# A nanobody against a HEAT repeat protein from Petrotogaceae

The target is a HEAT repeat domain-containing protein from Petrotogaceae, and the sequence used here may be a single domain of it. The site of interest spans several helices and their connecting loops, with a mixture of nonpolar and charged side chains.

Target sequence: MNREDLIQRVLQEKGTDAIPNLIRLLDEEDSETRELAVDVLSVMGNESRDYLLKEFKKRFEKNTENDITLLYLTELLSDLNCKEIVPYLERMINNYTDERAFPVIIENLLKLTKDDKYLDILLTFMDDGSEMEELALMSITNLPSKKVVDILSEKYENSKDKSKRALIMDSMVKVLLGDFELVPYLQQINPDLSKKLQWQIENQS

Starting nanobody (VHH): QLQLVESGGGLVQAGGSMRLSCAASRNIVDYALGWHRQAPGKQRELVAKIELEFIFYADSVKGRFTISRDNTKNTVYLQMNSLKVEDTAVYYCAAYDYSTRRTYWGQGTQVTVSS

All structures and binding effects described here are computed, not measured. Residues are numbered sequentially along each chain, without an antibody numbering scheme. Each candidate is made from the best design so far and compared with it.

## F56I and Y98Q

The first candidate replaces two aromatic binder residues, F56 in CDR2 and Y98 in CDR3. The starting design has no reliable placement on the target, so neither has contacts we can assign.

Predicted affinity is lower, and the starting design is retained. The candidate cannot be placed reliably either, which leaves no structural explanation.

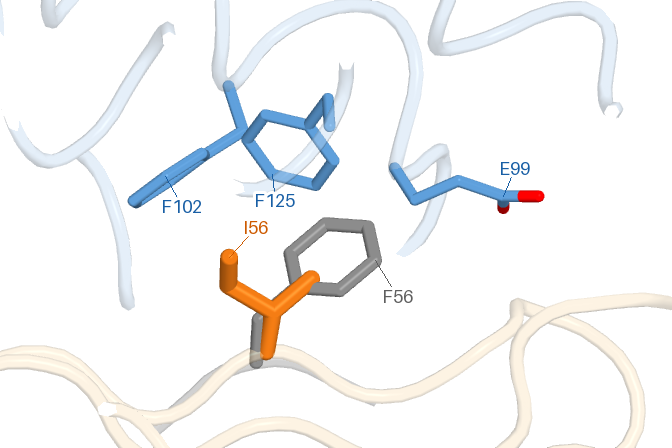
F56I near target E99, F102 and F125, with the old binder laid onto the new pose, the old side chain in gray, the new one in orange and target residues in blue. The close-ups each come from a single predicted structure, whose polar contacts are dashed; the text goes by what most predictions agree on, which may be fewer bonds.

## E51L

Binder E51 in CDR2, also without assignable contacts, changes from an acidic side chain to a nonpolar one of similar size.

This candidate comes out far ahead in the prediction and becomes the best design so far. The binder now has a defined pose, with L51 against target F102, I121, T124 and F125. This patch is largely hydrophobic. Leucine probably suits it because it covers nonpolar surface, whereas glutamate would have to shed water with no positive partner among these residues.

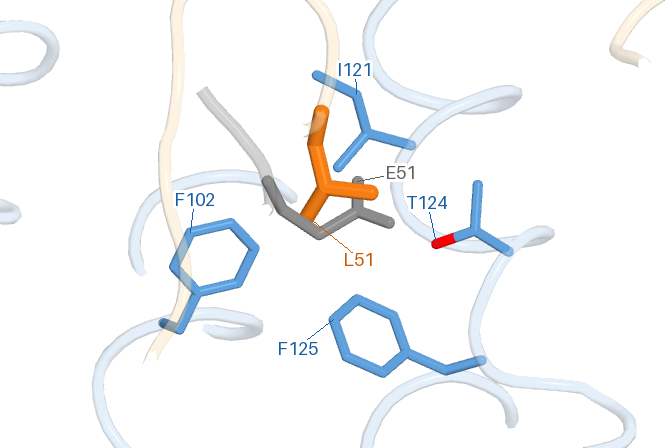
E51L with target F102, I121, T124 and F125.

## L52Q and Y57G

Both mutations lie in CDR2. Binder L52 rests against target K117 and I121, while binder Y57 only grazes target E99.

The pair is predicted to be helpful, and both mutations are carried forward. Q52 keeps the same neighbours, and G57 remains marginal to the interface. Glutamine may suit a spot between a charged and a nonpolar residue, since it offers a polar tip on a short carbon chain. This comparison alone cannot divide the credit.

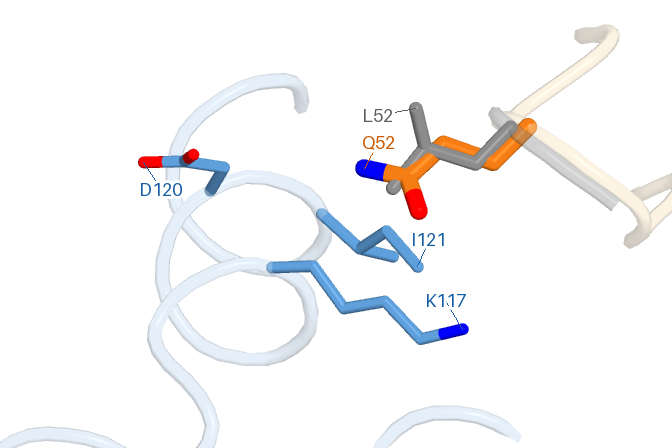
L52Q with target K117, D120 and I121.

## Y98F

In CDR3, binder Y98 lies against target D120. Phenylalanine keeps its ring and removes its hydroxyl.

Predicted affinity is lower, so tyrosine stays. F98 still meets D120 and adds target T124, while binder Q52 loses its contacts with target K117 and I121. The hydroxyl may make a better neighbour for an aspartate, although no hydrogen bond between them is modelled.

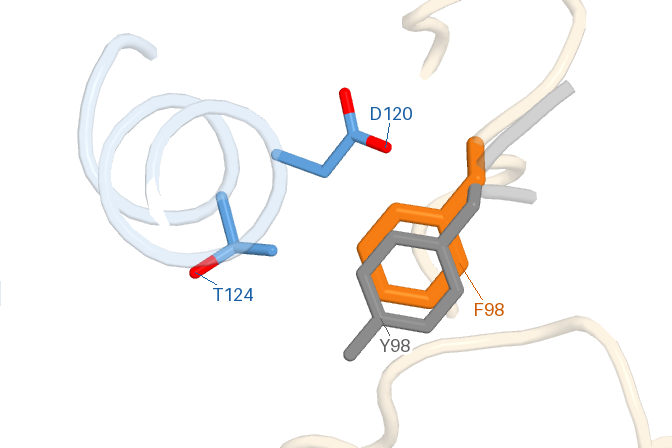
Y98F with target D120 and T124.

## E53L

Binder E53 in CDR2 has mixed surroundings: it forms a salt bridge with target K117 but also sits near the like charge of target E90. Leucine removes both the attraction and the repulsion.

The mutation is predicted to be very harmful and is dropped. L53 still touches K117 but cannot pair with its charge, and binder Q52 loses its packing. New contacts from binder K49 to target T124 and from binder T103 to target D127 do not compensate. The salt bridge probably outweighs the repulsion. Notice that the same glutamate-to-leucine exchange has opposite predicted effects just two residues apart.

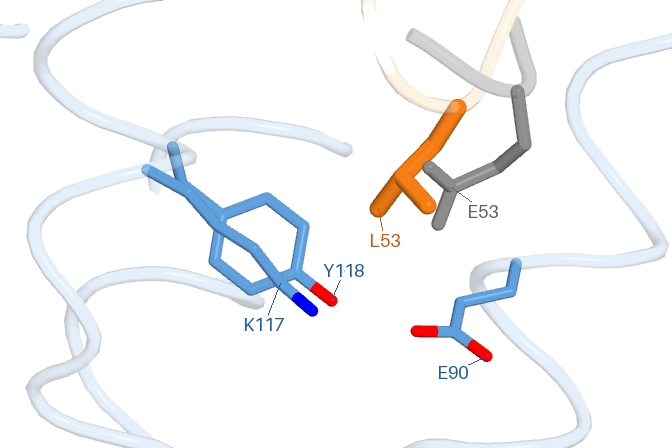
E53L with target E90, K117 and Y118.

## G57Y

This candidate restores the original tyrosine at binder position 57, where glycine makes only glancing contact with target E99.

Predicted affinity is about the same, and G57 remains. Tyrosine hardly reaches E99 either. Because this candidate separates the two mutations made together earlier, it suggests that L52Q supplies their gain.

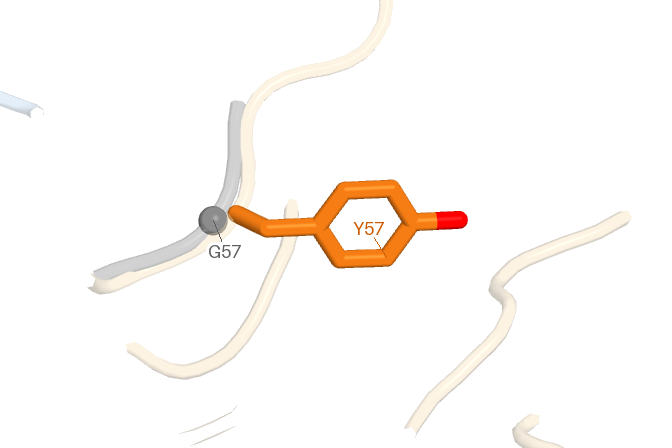
G57Y, with no target residue close enough to be drawn.

## F54M and Y96W

Binder F54 in CDR2 sits among target I93, F102, I106, Y118 and I121, and binder Y96 in CDR3 leans on target T124. One ring becomes a flexible chain, and the other grows.

The candidate falls far behind in the prediction and is set aside. M54 keeps the three isoleucines but loses the aromatic partners F102 and Y118, while W96 adds target L123. The salt bridge from binder E53 to target K117 also disappears, as does binder Q52's contact with that lysine. Lost ring packing and charge pairing are plausible causes, but neither mutation can be blamed alone.

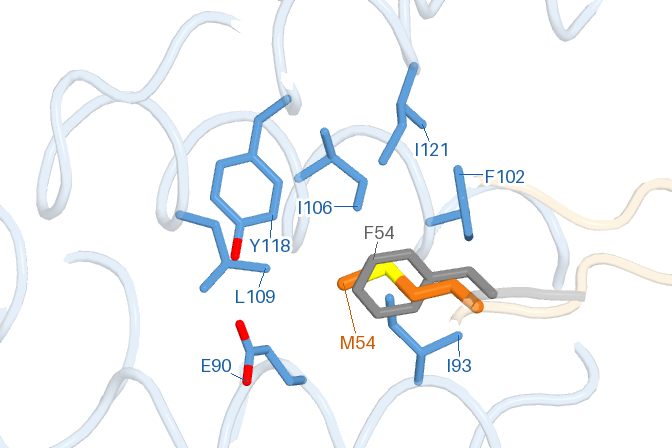
F54M with target E90, I93, F102, I106, L109, Y118 and I121.

## L51V and R101Q

Binder L51 contacts target F102, I121, T124 and F125. In CDR3, binder R101 lies along target I151 and forms a salt bridge with target E154, near the like charge of target K147. The mutations shorten the first residue and neutralize the second.

Predicted affinity is much lower, and neither is kept. V51 reaches only I121, and Q101 merely brushes target D127, I151 and E154. Hydrophobic packing and a salt bridge are lost together, so either or both may account for the drop.

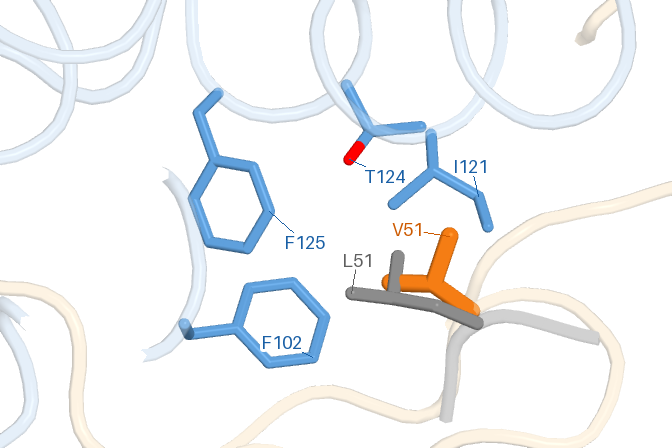
L51V with target F102, I121, T124 and F125.

## Y96L

Here binder Y96, whose side chain rests on target T124, becomes a smaller aliphatic residue.

Leucine comes out behind in the prediction, so Y96 stays. L96 still touches T124, and binder R101 is no longer close to the like charge of target K147. These contacts do not explain the result, though a broad ring may cover the surface better.

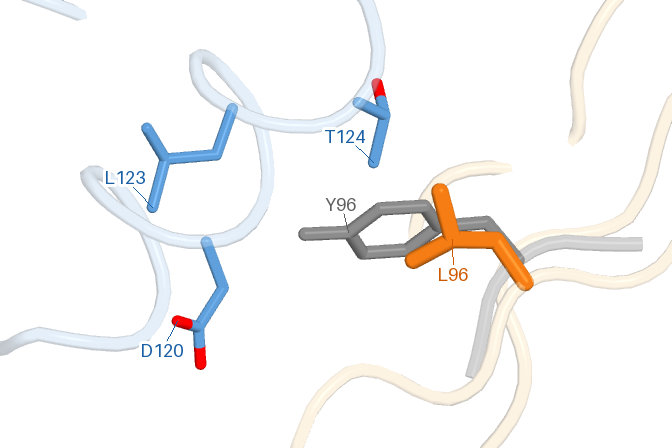
Y96L with target D120, L123 and T124.

## F56Y

Binder F56 fits against target E99, F102, F125 and M132. Tyrosine adds a hydroxyl to its ring.

The addition is predicted to be harmful and is not adopted. Y56 keeps those neighbours and gains a hydrogen bond to E99, but the backbone of binder D59 loses its own hydrogen bond to that residue. The new bond may not repay the cost of bringing a polar group into mostly nonpolar surroundings.

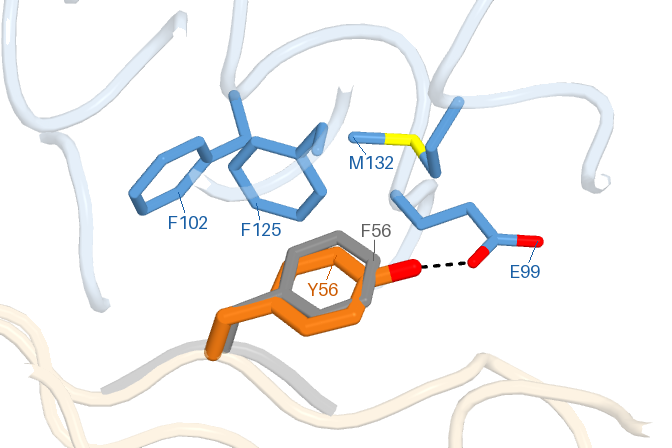
F56Y with target E99, F102, F125 and M132.

## I55T

Binder I55 lies between the two phenylalanines of CDR2 and only skims target F102. Threonine keeps the branched shape but is smaller and more polar.

The change is predicted to be harmless, and with no gain the design keeps I55. T55 has similarly little contact with F102, which probably explains why its polarity matters so little.

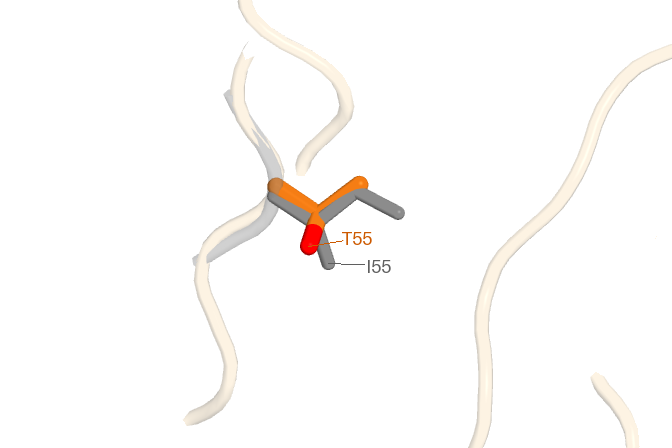
I55T, with no target residue near enough to be shown.

## F54Y and G57Y

This candidate adds a hydroxyl to binder F54, which touches target I93, F102, I106, Y118 and I121. It also returns tyrosine to binder position 57, at the fringe of target E99.

The prediction puts the two designs about level, so the best design so far is unchanged. Y54 keeps I93, Y118 and I121 but loses F102 and I106, and Y57 stays peripheral. Binder Q52 loses its packing, while binder D59 gains contact with target D98. Since G57Y alone makes little difference, position 54 appears to tolerate either ring.

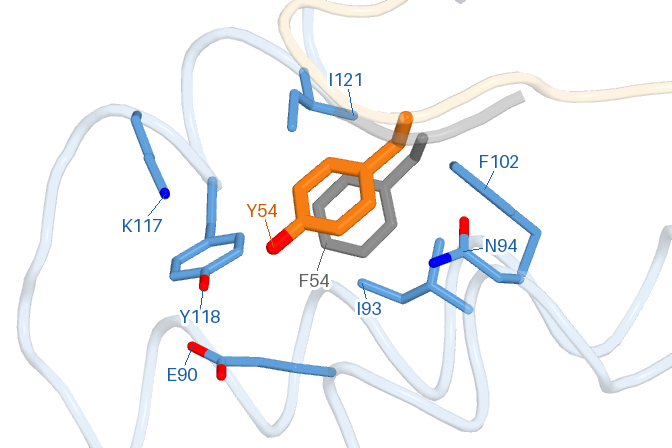
F54Y with target E90, I93, N94, F102, K117, Y118 and I121.

## A58Y

Binder A58, at the end of CDR2, scarcely contacts target E99. Tyrosine puts a much larger side chain there.

Predicted affinity is essentially unchanged, and A58 is retained. Y58 settles against target E99 and M132, but neighbouring binder D59 loses its hydrogen bonds with E99 and its proximity to the like charge of target D98. The gains and losses may cancel.

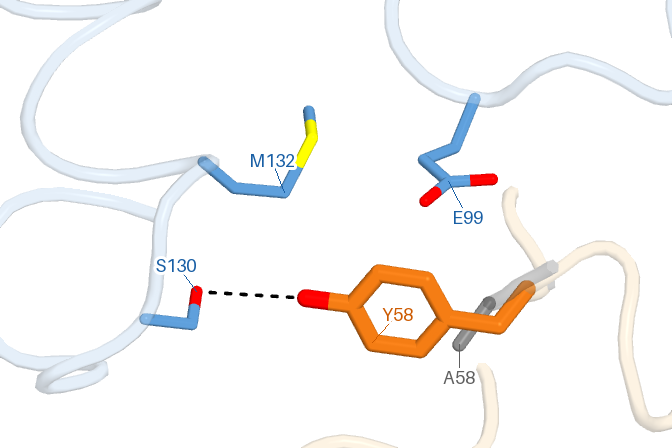
A58Y with target E99, S130 and M132.

## Q52P and F54Y

Binder Q52, in contact with target K117 and I121, becomes proline. Binder F54, in the nonpolar cluster around target I93 and F102, again becomes tyrosine.

Together they come out behind in the prediction and are discarded. P52 makes no consistent contact, and Y54 touches target I93, F102 and I121. Binder L51 loses target F125, and binder E53 loses its salt bridge, although contacts appear elsewhere with target T124 and D127. Proline restricts the backbone and may reshape CDR2. It is the likelier cause, given that F54Y is tolerated alongside G57Y, but it is not tested alone.

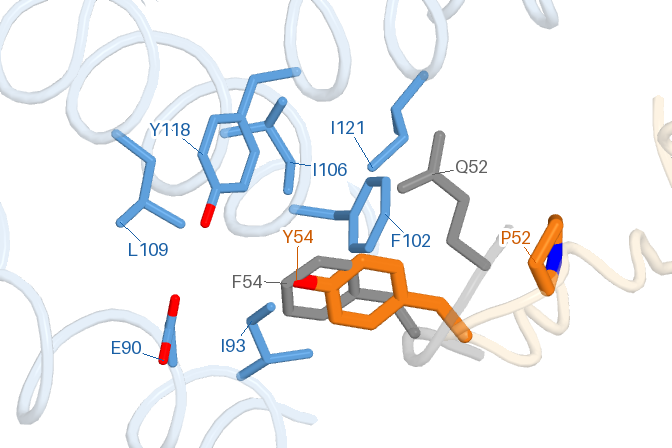
F54Y and Q52P with target E90, I93, F102, I106, L109, Y118 and I121.

## L51F

Binder L51, on the patch formed by target F102, I121, T124 and F125, becomes a larger aromatic residue.

Predicted affinity is lower, and leucine stays. F51 reaches the same residues and binder K49 gains packing against T124, but binder Q52 loses contact with target K117 and I121. The bulkier ring may fit less closely and displace its neighbour.

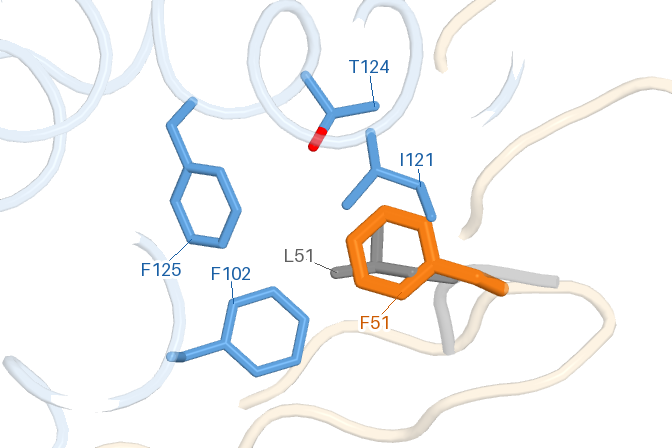
L51F with target F102, I121, T124 and F125.

## The final design: E51L, L52Q and Y57G

The best design overall carries E51L, L52Q and Y57G. Its predicted affinity is much higher than that of the starting design, and its interface is modelled with moderate confidence.

Final sequence: QLQLVESGGGLVQAGGSMRLSCAASRNIVDYALGWHRQAPGKQRELVAKILQEFIFGADSVKGRFTISRDNTKNTVYLQMNSLKVEDTAVYYCAAYDYSTRRTYWGQGTQVTVSS

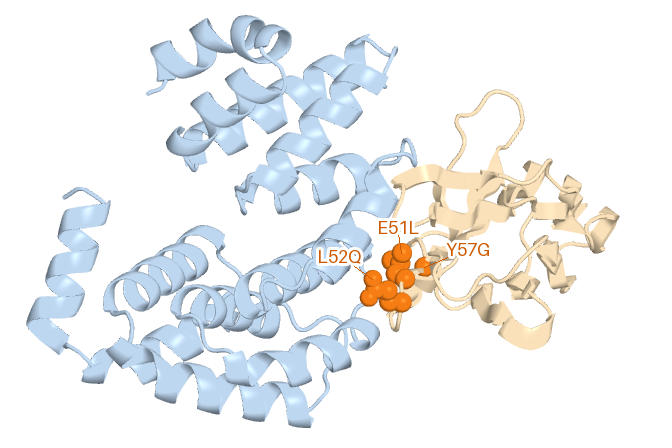
The whole final complex, with the target in pale blue, the binder in pale orange and the side chains that differ from the start as orange spheres.

## What this target wants from a binder

The predictions favor a hydrophobic CDR2 core, with binder L51, F54 and F56 gathered around target F102, I121 and F125. Leucine is the best residue tried at position 51, ahead of both charged glutamate and bulky phenylalanine. Position 54 appears to accept phenylalanine or tyrosine, whereas position 56 prefers phenylalanine.

Around this core, they favor polar side chains: glutamine at binder position 52, glutamate at 53 to pair with target K117, and tyrosines at 96 and 98 against target T124 and D120. The model also pairs binder R101 with target E154 and binder K49 with target D128, and binder framework residues H36, L46, D59 and K62 extend the interface. No candidate isolates the contribution of these last six. Binder positions 55, 57 and 58 are peripheral and tolerate the substitutions tried.

The predictions argue against placing a negative charge on the hydrophobic patch or removing the acidic partner of target K117. Proline at 52, methionine at 54, tryptophan at 96, valine at 51 and glutamine at 101 also call for caution, though each appears only in a paired mutation. An added contact is not enough to raise predicted affinity, so judge each mutation by what happens to its neighbours as well.